# Fitting an antibody to an archaeal ubiquitin-like protein

How does an antibody grip a surface made mostly of loops, where nonpolar side chains sit among charges and exposed backbone? It must cover the oily patches while giving polar groups partners to replace water. Here the target is an archaeal ubiquitin-like domain-containing protein, possibly just one domain of it, and the binder is an antibody Fv.

Target: MGSEFNITVIVSSSSKEVTLAVTDSNSVNSIMETLVETLHLSQKYVLTDDSNRILSGSLTCSDCGFHEGSKLLLIPDPTGGFYS

Starting Fv: VH: QVQLQQSDAELVKPGASVKISCKASGYTITDDTAHWVKQKPEQGLEWIGYIEIKEDETKYNEKFKGKATLTADKSSSTAYMQLNSLTSEDSAVYFCKMANVMYWGQGTTLTVSS VL: DIVMTQSQKFMSTSLGNRVSVTCKASQNVYDRLAWFQQKPGQSPKTLIYSASTRHSGVPDRFTGSGSGTDFTLTINNVQSEDLAEYFCQQGNILQFTFGGGTKLEIK

Predicted complex (target, then binder):
């Protein structure tokens, strides 16, 4: 396992926060899989950064520039699942 | 068969408010997101904002904050857009668009005349 | 804000020809790009989403290509019913901006 660091995911609809331990090589898709399981999501969601960018599932944490204490927003996919 | 039926054309005076409706048939909009788009003659399309209906989550184009208010009624499968403090610059055709089904309403023409 | 540029405002062609409509994003939008067709007097209709995927019922003579910042809608074997304006829209960064449109005329 690479060096782990914590990120915080804020669920916009509930303002609930989830802290995840990730590594630089983890993908956004793998983070989304963990969130689906942890939060029992049944809808399509996307992760956004602090600039309101929808993060592509194939990007790694390194690609996104995540570091210890990075904050992300989880929102229902406003564009429909067809863009992902 | 999915269809989005928008409310009829409006002719209003400056300073008034209008509420445009977008009623879905052929499916239930609860898990969908309604987007609203403005089109002036000979101009492009402007994205106004969306409402994610299940969670009642809205996002607006900064240009339209204070101008537009997006709501929805799940029980009637209808999305709404209210436009306030109307001026001649608000004269346009307004479209709803449902994200998941990727259909557009027929458009609602708003004319603001003094 | 992302600027979506369709550099050709007007295009003219003949039946059966191939035309390409271009769309350039000011920032990377990955594949989160859609193409719409708006025929005169009608509402827009979704043609392509995810840069290259045809929406249900769209003829296969419409193809989308590109990723990142440079995108192309190609119409092969142009038909008379393709007389329309074509718009791109990015769905990656709020606010979800449209291109300025390209009007296709058929002589």
């Amino acid at each position: 396992m690479g060096s782990e660091f914590n990120i915080t995911v804020i669920v916009s609809s509930s303002s609930k926060e989830v802290t995840l331990a990730v590594t630089d090589s983890n993908s956004v898709n793998s983070i989304m899989e963990t969130l689906v399981e942890t939060l029992h999501l049944s809808q399509k969601y996307v992760l956004t950064d602090d600039s309101n960018r929808i993060l592509s599932g194939s990007l790694t944490c390194s690609d996104c520039g995540f570091h210890e204490g990075s904050k992300l927003l989880l929102i229902p996919d406003p564009t429909g699942g067809f863009y992902s | 068969q999915v269809q989005l039926q928008q409310s009829d054309a409006e002719l209003v005076k400056p300073g008034a408010s209008v509420k445009i409706s977008c009623k879905a048939s052929g499916y239930t909009i609860t898990d969908d997101t309604a987007h609203w788009v403005k089109q002036k003659p000979e101009q492009g399309l402007e994205w106004i904002g969306y409402i994610e209906i299940k969670e009642d989550e809205t996002k607006y184009n900064e240009k339209f904050k204070g101008k537009a208010t997006l709501t929805a009624d799940k029980s009637s499968s209808t999305a709404y857009m209210q436009l306030n403090s109307l001026t001649s610059e608000d004269s346009a055709v307004y479209f709803c668009k449902m994200a998941n089904v990727m259909y557009w309403g027929q458009g609602t023409t708003l004319t603001v005349s003094s | 804000d992302i600027v979506m540029t369709q550099s050709q405002k007007f295009m003219s062609t003949s039946l059966g020809n191939r035309v390409s409509v271009t769309c350039k994003a000011s920032q990377n939008v990955y594949d989160r790009l859609a193409w719409f067709q708006q025929k005169p007097g009608q509402s827009p209709k979704t043609l392509i989403y995810s840069a290259s995927t045809r929406h249900s019922g769209v003829p296969d003579r419409f193809t989308g290509s590109g990723s990142g910042t440079d995108f192309t809608l190609t119409i092969n074997n142009v038909q008379s019913e393709d007389l329309a304006e074509y718009f791109c829209q990015q769905g990656n960064i709020l606010q979800f901006t449209f291109g300025g449109g390209t009007k296709l005329e058929i002589k």

However plausible, all structures and binding effects here are computed predictions, not measurements.

HC and LC mark the antibody's heavy and light chains, each numbered sequentially; residues without a chain label belong to the target. Each design modifies the current lead, initially the starting Fv.

## The light-chain face and its neighbours

Q: LC Tyr30 touches Leu59, LC Leu33 has no steady contact, LC Tyr49 grazes Phe82, and LC Ser50 hydrogen-bonds to Phe82's backbone. What do LC Tyr30Gly, Leu33Ile, Tyr49Arg and Ser50Asn do together?

A: They are predicted to be neutral and are not kept. LC Arg49 and Asn50 both hydrogen-bond to Thr79, but the pose shifts and the heavy chain trades its Pro78 contacts for others. Gains and losses may cancel.

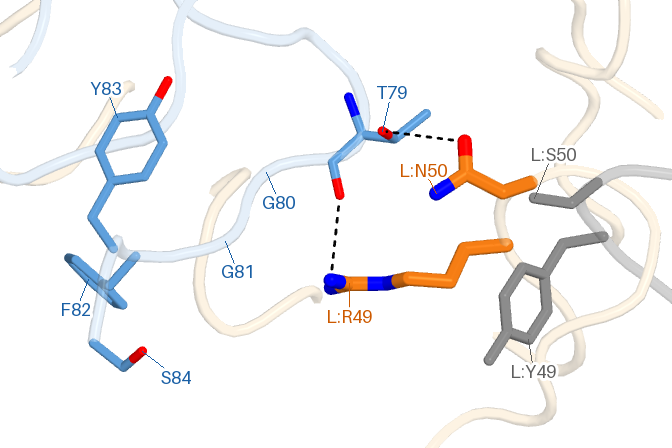
LC Ser50Asn and Tyr49Arg near Thr79 and Phe82, with old side chains gray, new ones orange and target residues blue. Only one of the repeated predictions is pictured each time, with dashes for its possible hydrogen bonds; the text goes by what most predictions agree on, which may be fewer bonds.

Q: In the CDR-L3 loop, LC Leu94 packs against Asn52 and pairs with its backbone, while LC Gln89 has no steady contact. What follows from LC Gln89Tyr and Leu94Lys?

A: A large predicted loss. No reliable pose emerges, so contacts cannot show whether added bulk or added charge is responsible.

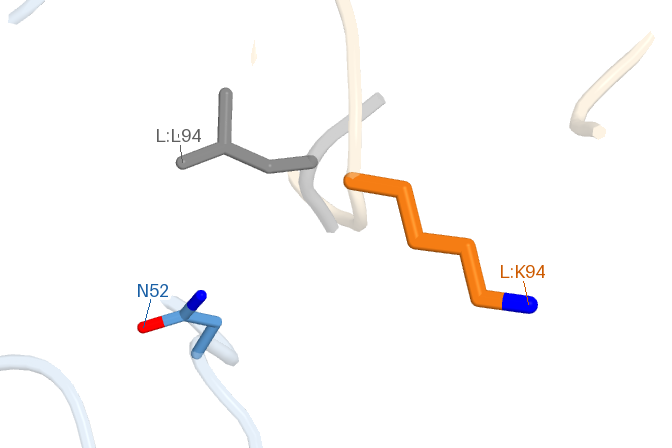
LC Leu94Lys beside target Asn52.

Q: HC Thr33, in CDR-H1, rests on Pro78. How does HC Thr33Ser fare alongside LC Leu94Asp, at the Asn52 contact?

A: The modelled interaction gets much weaker, and the pose is uncertain. Both swaps remove nonpolar surface, which may cost packing.

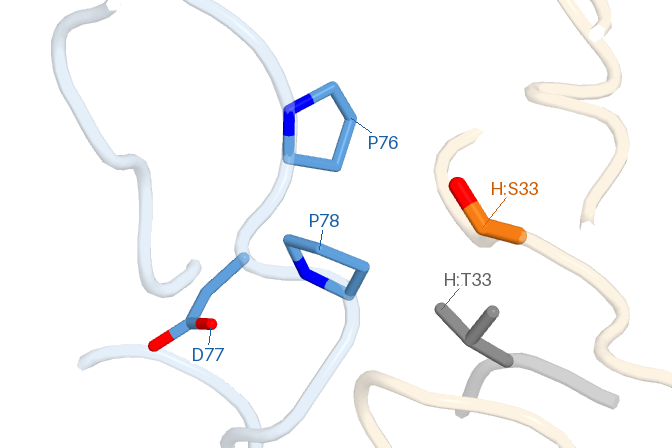
HC Thr33Ser beside target Pro76, Asp77 and Pro78.

Q: HC Lys54, in CDR-H2, only brushes Ser42 and Gln43. What if HC Lys54Ser accompanies LC Gln89Phe, at a noncontacting position?

A: The pair is predicted to be deleterious, with no dependable pose. A ring at LC 89 might disturb the antibody's own packing, but neither swap is isolated.

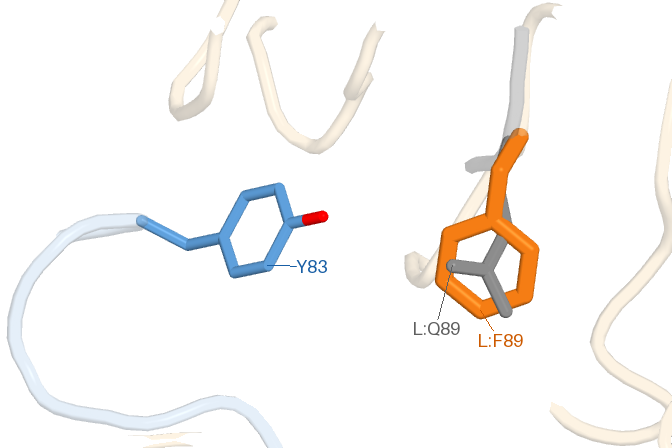
LC Gln89Phe near target Tyr83, overlaid on the lead's pose.

## Around Pro78 and Asn52

Q: HC Thr33 touches Pro78, and HC Asn100, in CDR-H3, just reaches Gly80. What comes of HC Thr33Phe with Asn100Lys?

A: The predicted gain is large, and this becomes the current lead. HC Phe33 spans Pro76, Asp77 and Pro78, while HC Lys100 hydrogen-bonds to Gln43 and lies against Gly80. Elsewhere, HC Lys59 bonds to Asn52 and LC Leu94 reaches Ile54, although HC Glu57 releases Ser12. Aromatic faces pack well against proline rings, a plausible contribution, but the two swaps share the credit.

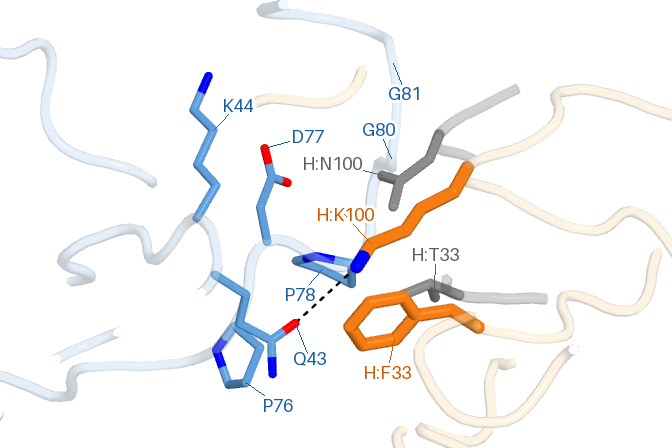
HC Thr33Phe and Asn100Lys with target Gln43, Pro76, Pro78 and Gly80.

Q: HC Tyr50, in CDR-H2, lies against Pro78; LC Leu94 now touches Asn52, Ile54 and Ile75. What about HC Tyr50Gly with LC Leu94Pro?

A: This is predicted to be strongly deleterious. The pose is unresolved, but chemistry suggests two causes: glycine removes a packing ring, and proline lacks a backbone NH to donate a hydrogen bond.

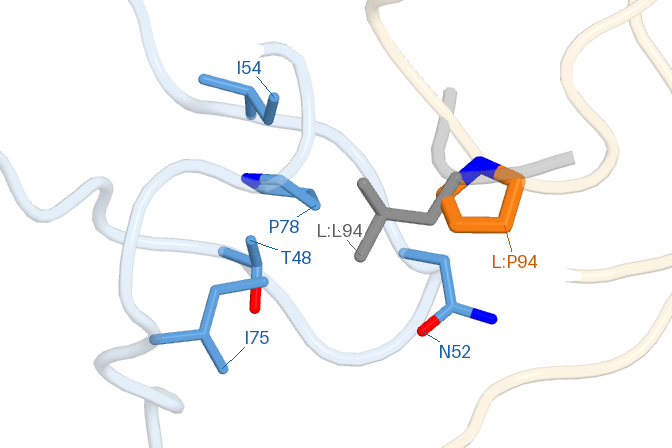
LC Leu94Pro overlaid on the lead's pose, near Asn52, Ile54 and Ile75.

Q: HC Glu52 contacts Pro76. How does HC Glu52Gly combine with LC Leu94Tyr, beside Asn52 and the two target isoleucines?

A: A large loss is predicted. HC Gly52 loses steady contact, and LC Tyr94 merely grazes Asn52, without the backbone pairing. The ring may fit poorly where branched leucine sits.

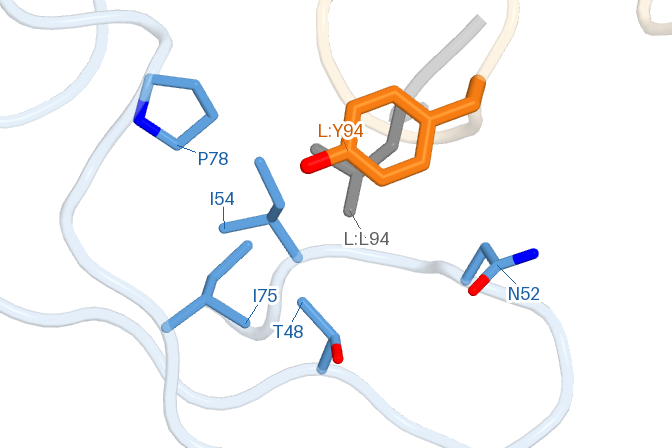
LC Leu94Tyr with target Asn52, Ile54 and Ile75.

Q: LC Arg32 touches Ile54 and Tyr83, and LC Phe96 covers Pro78 and Thr79. What happens with LC Arg32Val and Phe96Ser, plus LC Gln89Glu away from the target and Leu94Tyr at Asn52?

A: Modelled binding weakens sharply, leaving no trustworthy pose. Shrinking two packing side chains probably contributes, though the four effects cannot be separated.

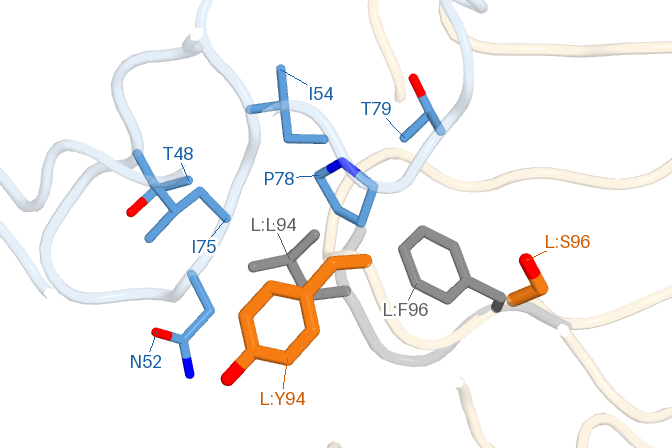
LC Leu94Tyr and Phe96Ser near Asn52, Pro78 and Thr79.

## From Thr79 to Tyr83, and adjoining contacts

Q: HC Ala99 sits against Thr79, and LC Asn92 pairs backbone to backbone with Ile54. What is the effect of HC Ala99Trp with LC Asn92Leu?

A: The predicted loss is large. No convincing pose forms, perhaps because tryptophan cannot fit a space occupied by a methyl group.

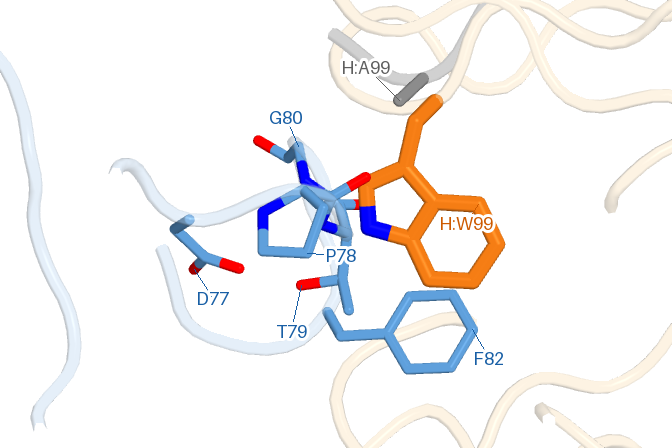
HC Ala99Trp overlaid on the lead's pose, near Pro78 and Thr79.

Q: HC Asp31 skims Gln43, HC Lys59 bonds to Asn52, HC Met102 lacks steady contact, and LC Ser50 bonds to the Phe82 and Tyr83 backbone. How do HC Asp31Glu, Lys59Ser and Met102Phe fare with LC Ser50Leu?

A: They are predicted to be strongly deleterious. HC Phe102 meets Phe82 and Tyr83, and LC Leu50 meets Phe82, but the hydrogen bonds from HC 59 and LC 50 disappear, as does LC Leu94's contact with Ile54. The new packing apparently cannot repay these losses.

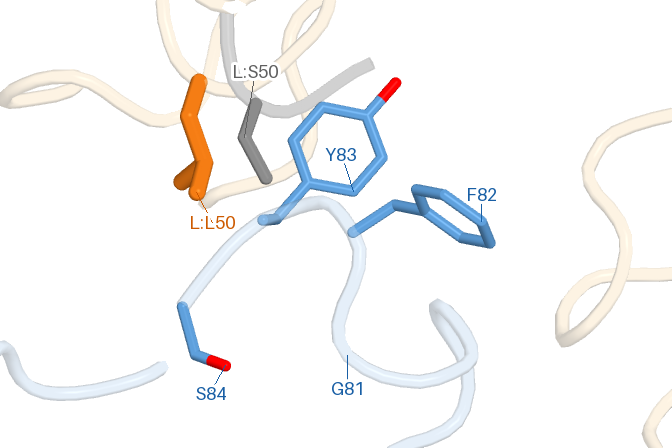
LC Ser50Leu beside target Phe82 and Tyr83.

Q: HC Phe33 covers Pro76 through Pro78, while LC Asn92 pairs with Ile54. What do HC Phe33His and LC Asn92Ile produce?

A: A much weaker modelled interaction, with no settled pose. Histidine is smaller and more polar than phenylalanine and may cover the prolines less well.

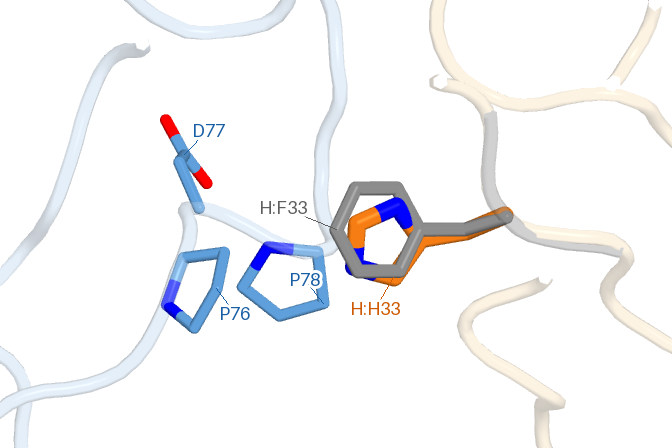
HC Phe33His overlaid on the lead's pose, beside Pro76, Asp77 and Pro78.

Q: HC Tyr50 touches Pro78, HC Lys100 reaches Gln43 and Gly80, LC Tyr30 meets Ser56 and Leu59, and LC Ser50 bonds to target backbone. What about HC Tyr50Asn and Lys100Phe with LC Tyr30Trp and Ser50Phe?

A: Together they give a large predicted loss, and the antibody cannot be placed reliably. Replacing two hydrogen-bonding side chains with phenylalanine is one possible cause; removing a ring from Pro78 is another.

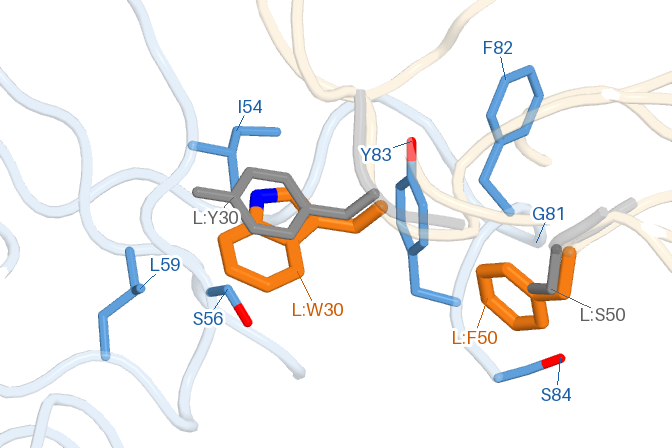
LC Tyr30Trp and Ser50Phe overlaid on the lead's pose, near Leu59 and Phe82.

## CDR-L3 and its surroundings

Q: LC Asn92 pairs with Ile54's backbone, and LC Ile93 leans on Arg53. What changes with LC Asn92Thr and Ile93Trp?

A: The result is predicted to be neutral, so the current lead stands. Both new residues touch Arg53, the backbone pairing survives, and LC Tyr30 gains a hydrogen bond to Arg53. Extra contacts need not strengthen predicted binding.

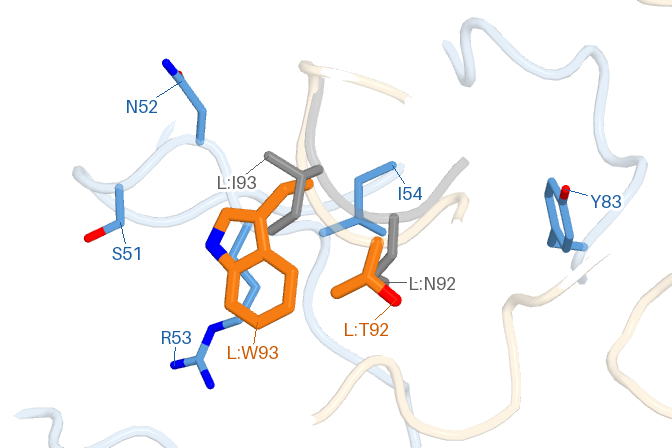
LC Asn92Thr and Ile93Trp beside target Arg53 and Ile54.

Q: At those same positions, consider LC Asn92Ile and Ile93Val. How do they fare with HC Val101Thr, where valine has no steady contact, and LC Asp31Ser, where aspartate brushes Tyr83?

A: The combination is predicted to be beneficial, and all four swaps enter the current lead. LC Ile92 keeps the backbone bond and packs against Arg53 and Ile54. LC Val93 still touches Arg53, and LC Asn28 gains a backbone hydrogen bond to it, while LC Phe96 leaves Pro78. HC Thr101 and LC Ser31 only graze the target.

Nonpolar packing at LC 92 may help, though no swap is isolated. Its presence here also points toward HC Phe33His as the trouble in the earlier design containing LC Asn92Ile.

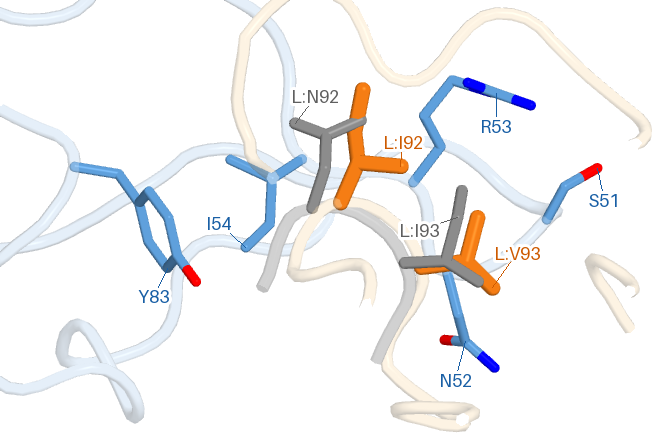
LC Asn92Ile and Ile93Val beside target Arg53 and Ile54.

Q: LC Ile92 contacts Arg53 and Ile54; LC Leu94 contacts Asn52 and Ile54. What results from LC Ile92Trp and Leu94Trp?

A: The modelled interaction gets far weaker. Both backbone bonds persist and LC Trp92 reaches Leu55 and Leu59, yet LC Trp94 misses Ile54, and LC Gln27, Asn28 and Val93 all release Arg53. The bulky rings may disrupt the fit around that arginine.

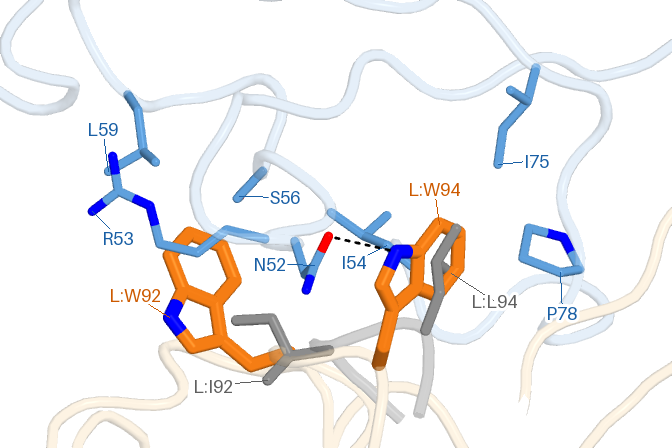
LC Ile92Trp and Leu94Trp near Asn52, Arg53, Ile54 and Leu59.

Q: LC Phe96 rests on Thr79. What if LC Phe96Arg joins Leu94Tyr, at the Asn52 and Ile54 contact?

A: A large predicted loss follows, without a credible pose. Burying a charge could be costly, and LC Tyr94 may again fit poorly.

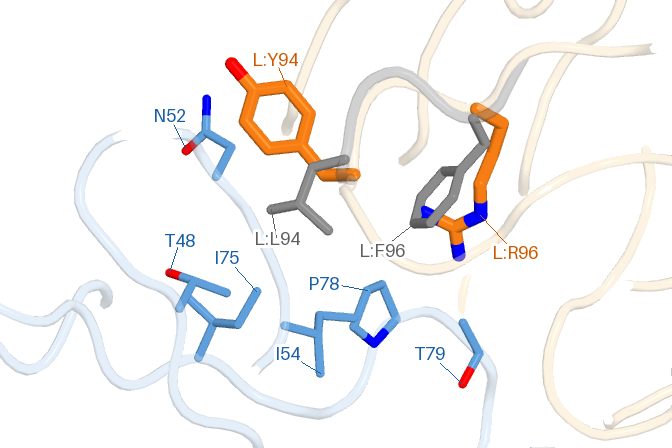
LC Leu94Tyr and Phe96Arg overlaid on the lead's pose, near Asn52, Ile54 and Thr79.

Q: HC Tyr50 touches Pro78, HC Ala99 touches Thr79, LC Gln27 hydrogen-bonds to Arg53, and LC Gly91 skims Ile54 and Tyr83. How do HC Tyr50Phe and Ala99Ser fare with LC Gln27Ile and Gly91Thr?

A: They are predicted to be deleterious. HC Phe50 retains Pro78, HC Ser99 bonds to its backbone, and LC Thr91 meets Thr79. However, LC positions 27, 28 and 50 lose their hydrogen bonds, which probably outweighs the additions.

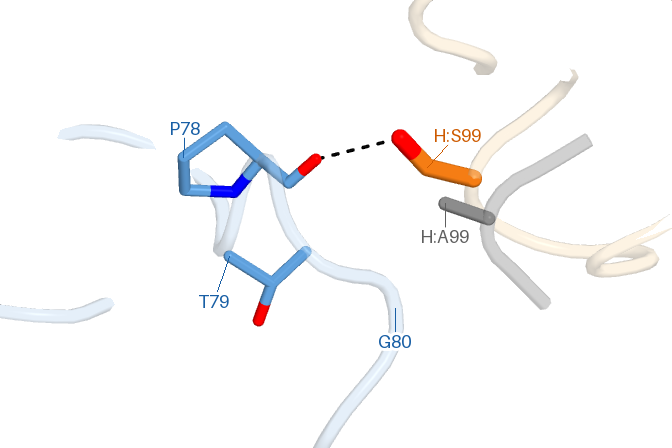
HC Ala99Ser beside target Pro78, Thr79 and Gly80.

## The whole interface

The best design carries HC Thr33Phe, Asn100Lys and Val101Thr with LC Asp31Ser, Asn92Ile and Ile93Val. It shows a large predicted gain over the start, and its interface is modelled with confidence.

Final Fv: VH: QVQLQQSDAELVKPGASVKISCKASGYTITDDFAHWVKQKPEQGLEWIGYIEIKEDETKYNEKFKGKATLTADKSSSTAYMQLNSLTSEDSAVYFCKMAKTMYWGQGTTLTVSS VL: DIVMTQSQKFMSTSLGNRVSVTCKASQNVYSRLAWFQQKPGQSPKTLIYSASTRHSGVPDRFTGSGSGTDFTLTINNVQSEDLAEYFCQQGIVLQFTFGGGTKLEIK

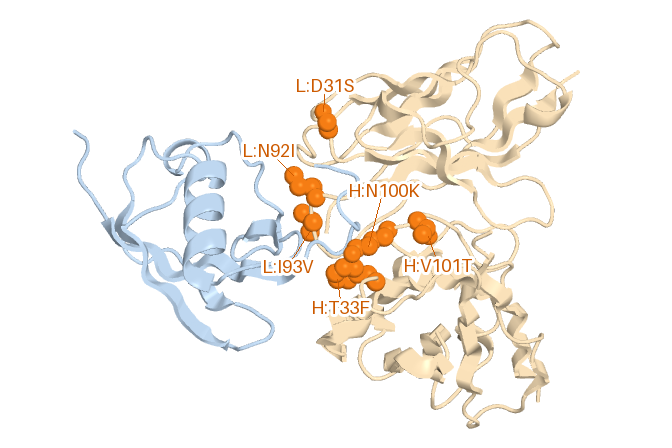
The final complex, with the target pale blue, the antibody pale orange and changed side chains as orange spheres.

The predictions favor aromatic cover over Pro76 to Pro78, supplied by HC Phe33 and Tyr50, with HC His35 bonding to the backbone. Beside Thr79 they favor small HC Ala99 and nonpolar LC Phe96. HC Lys100 arrives with the large gain, but has no steady contact in the final model.

Along Asn52 to Ile54, they favor backbone pairing supported by modest, branched side chains: LC Ile92, Val93 and Leu94. Every design replacing LC Leu94 shows a large predicted loss, although each includes other swaps. Polar LC Gln27 and Ser50 supply hydrogen bonds to Arg53 and the Phe82 backbone.

The models argue against rings at LC 89, rings or charges at LC 94, great bulk at HC 99, and giving up existing hydrogen bonds merely to add packing.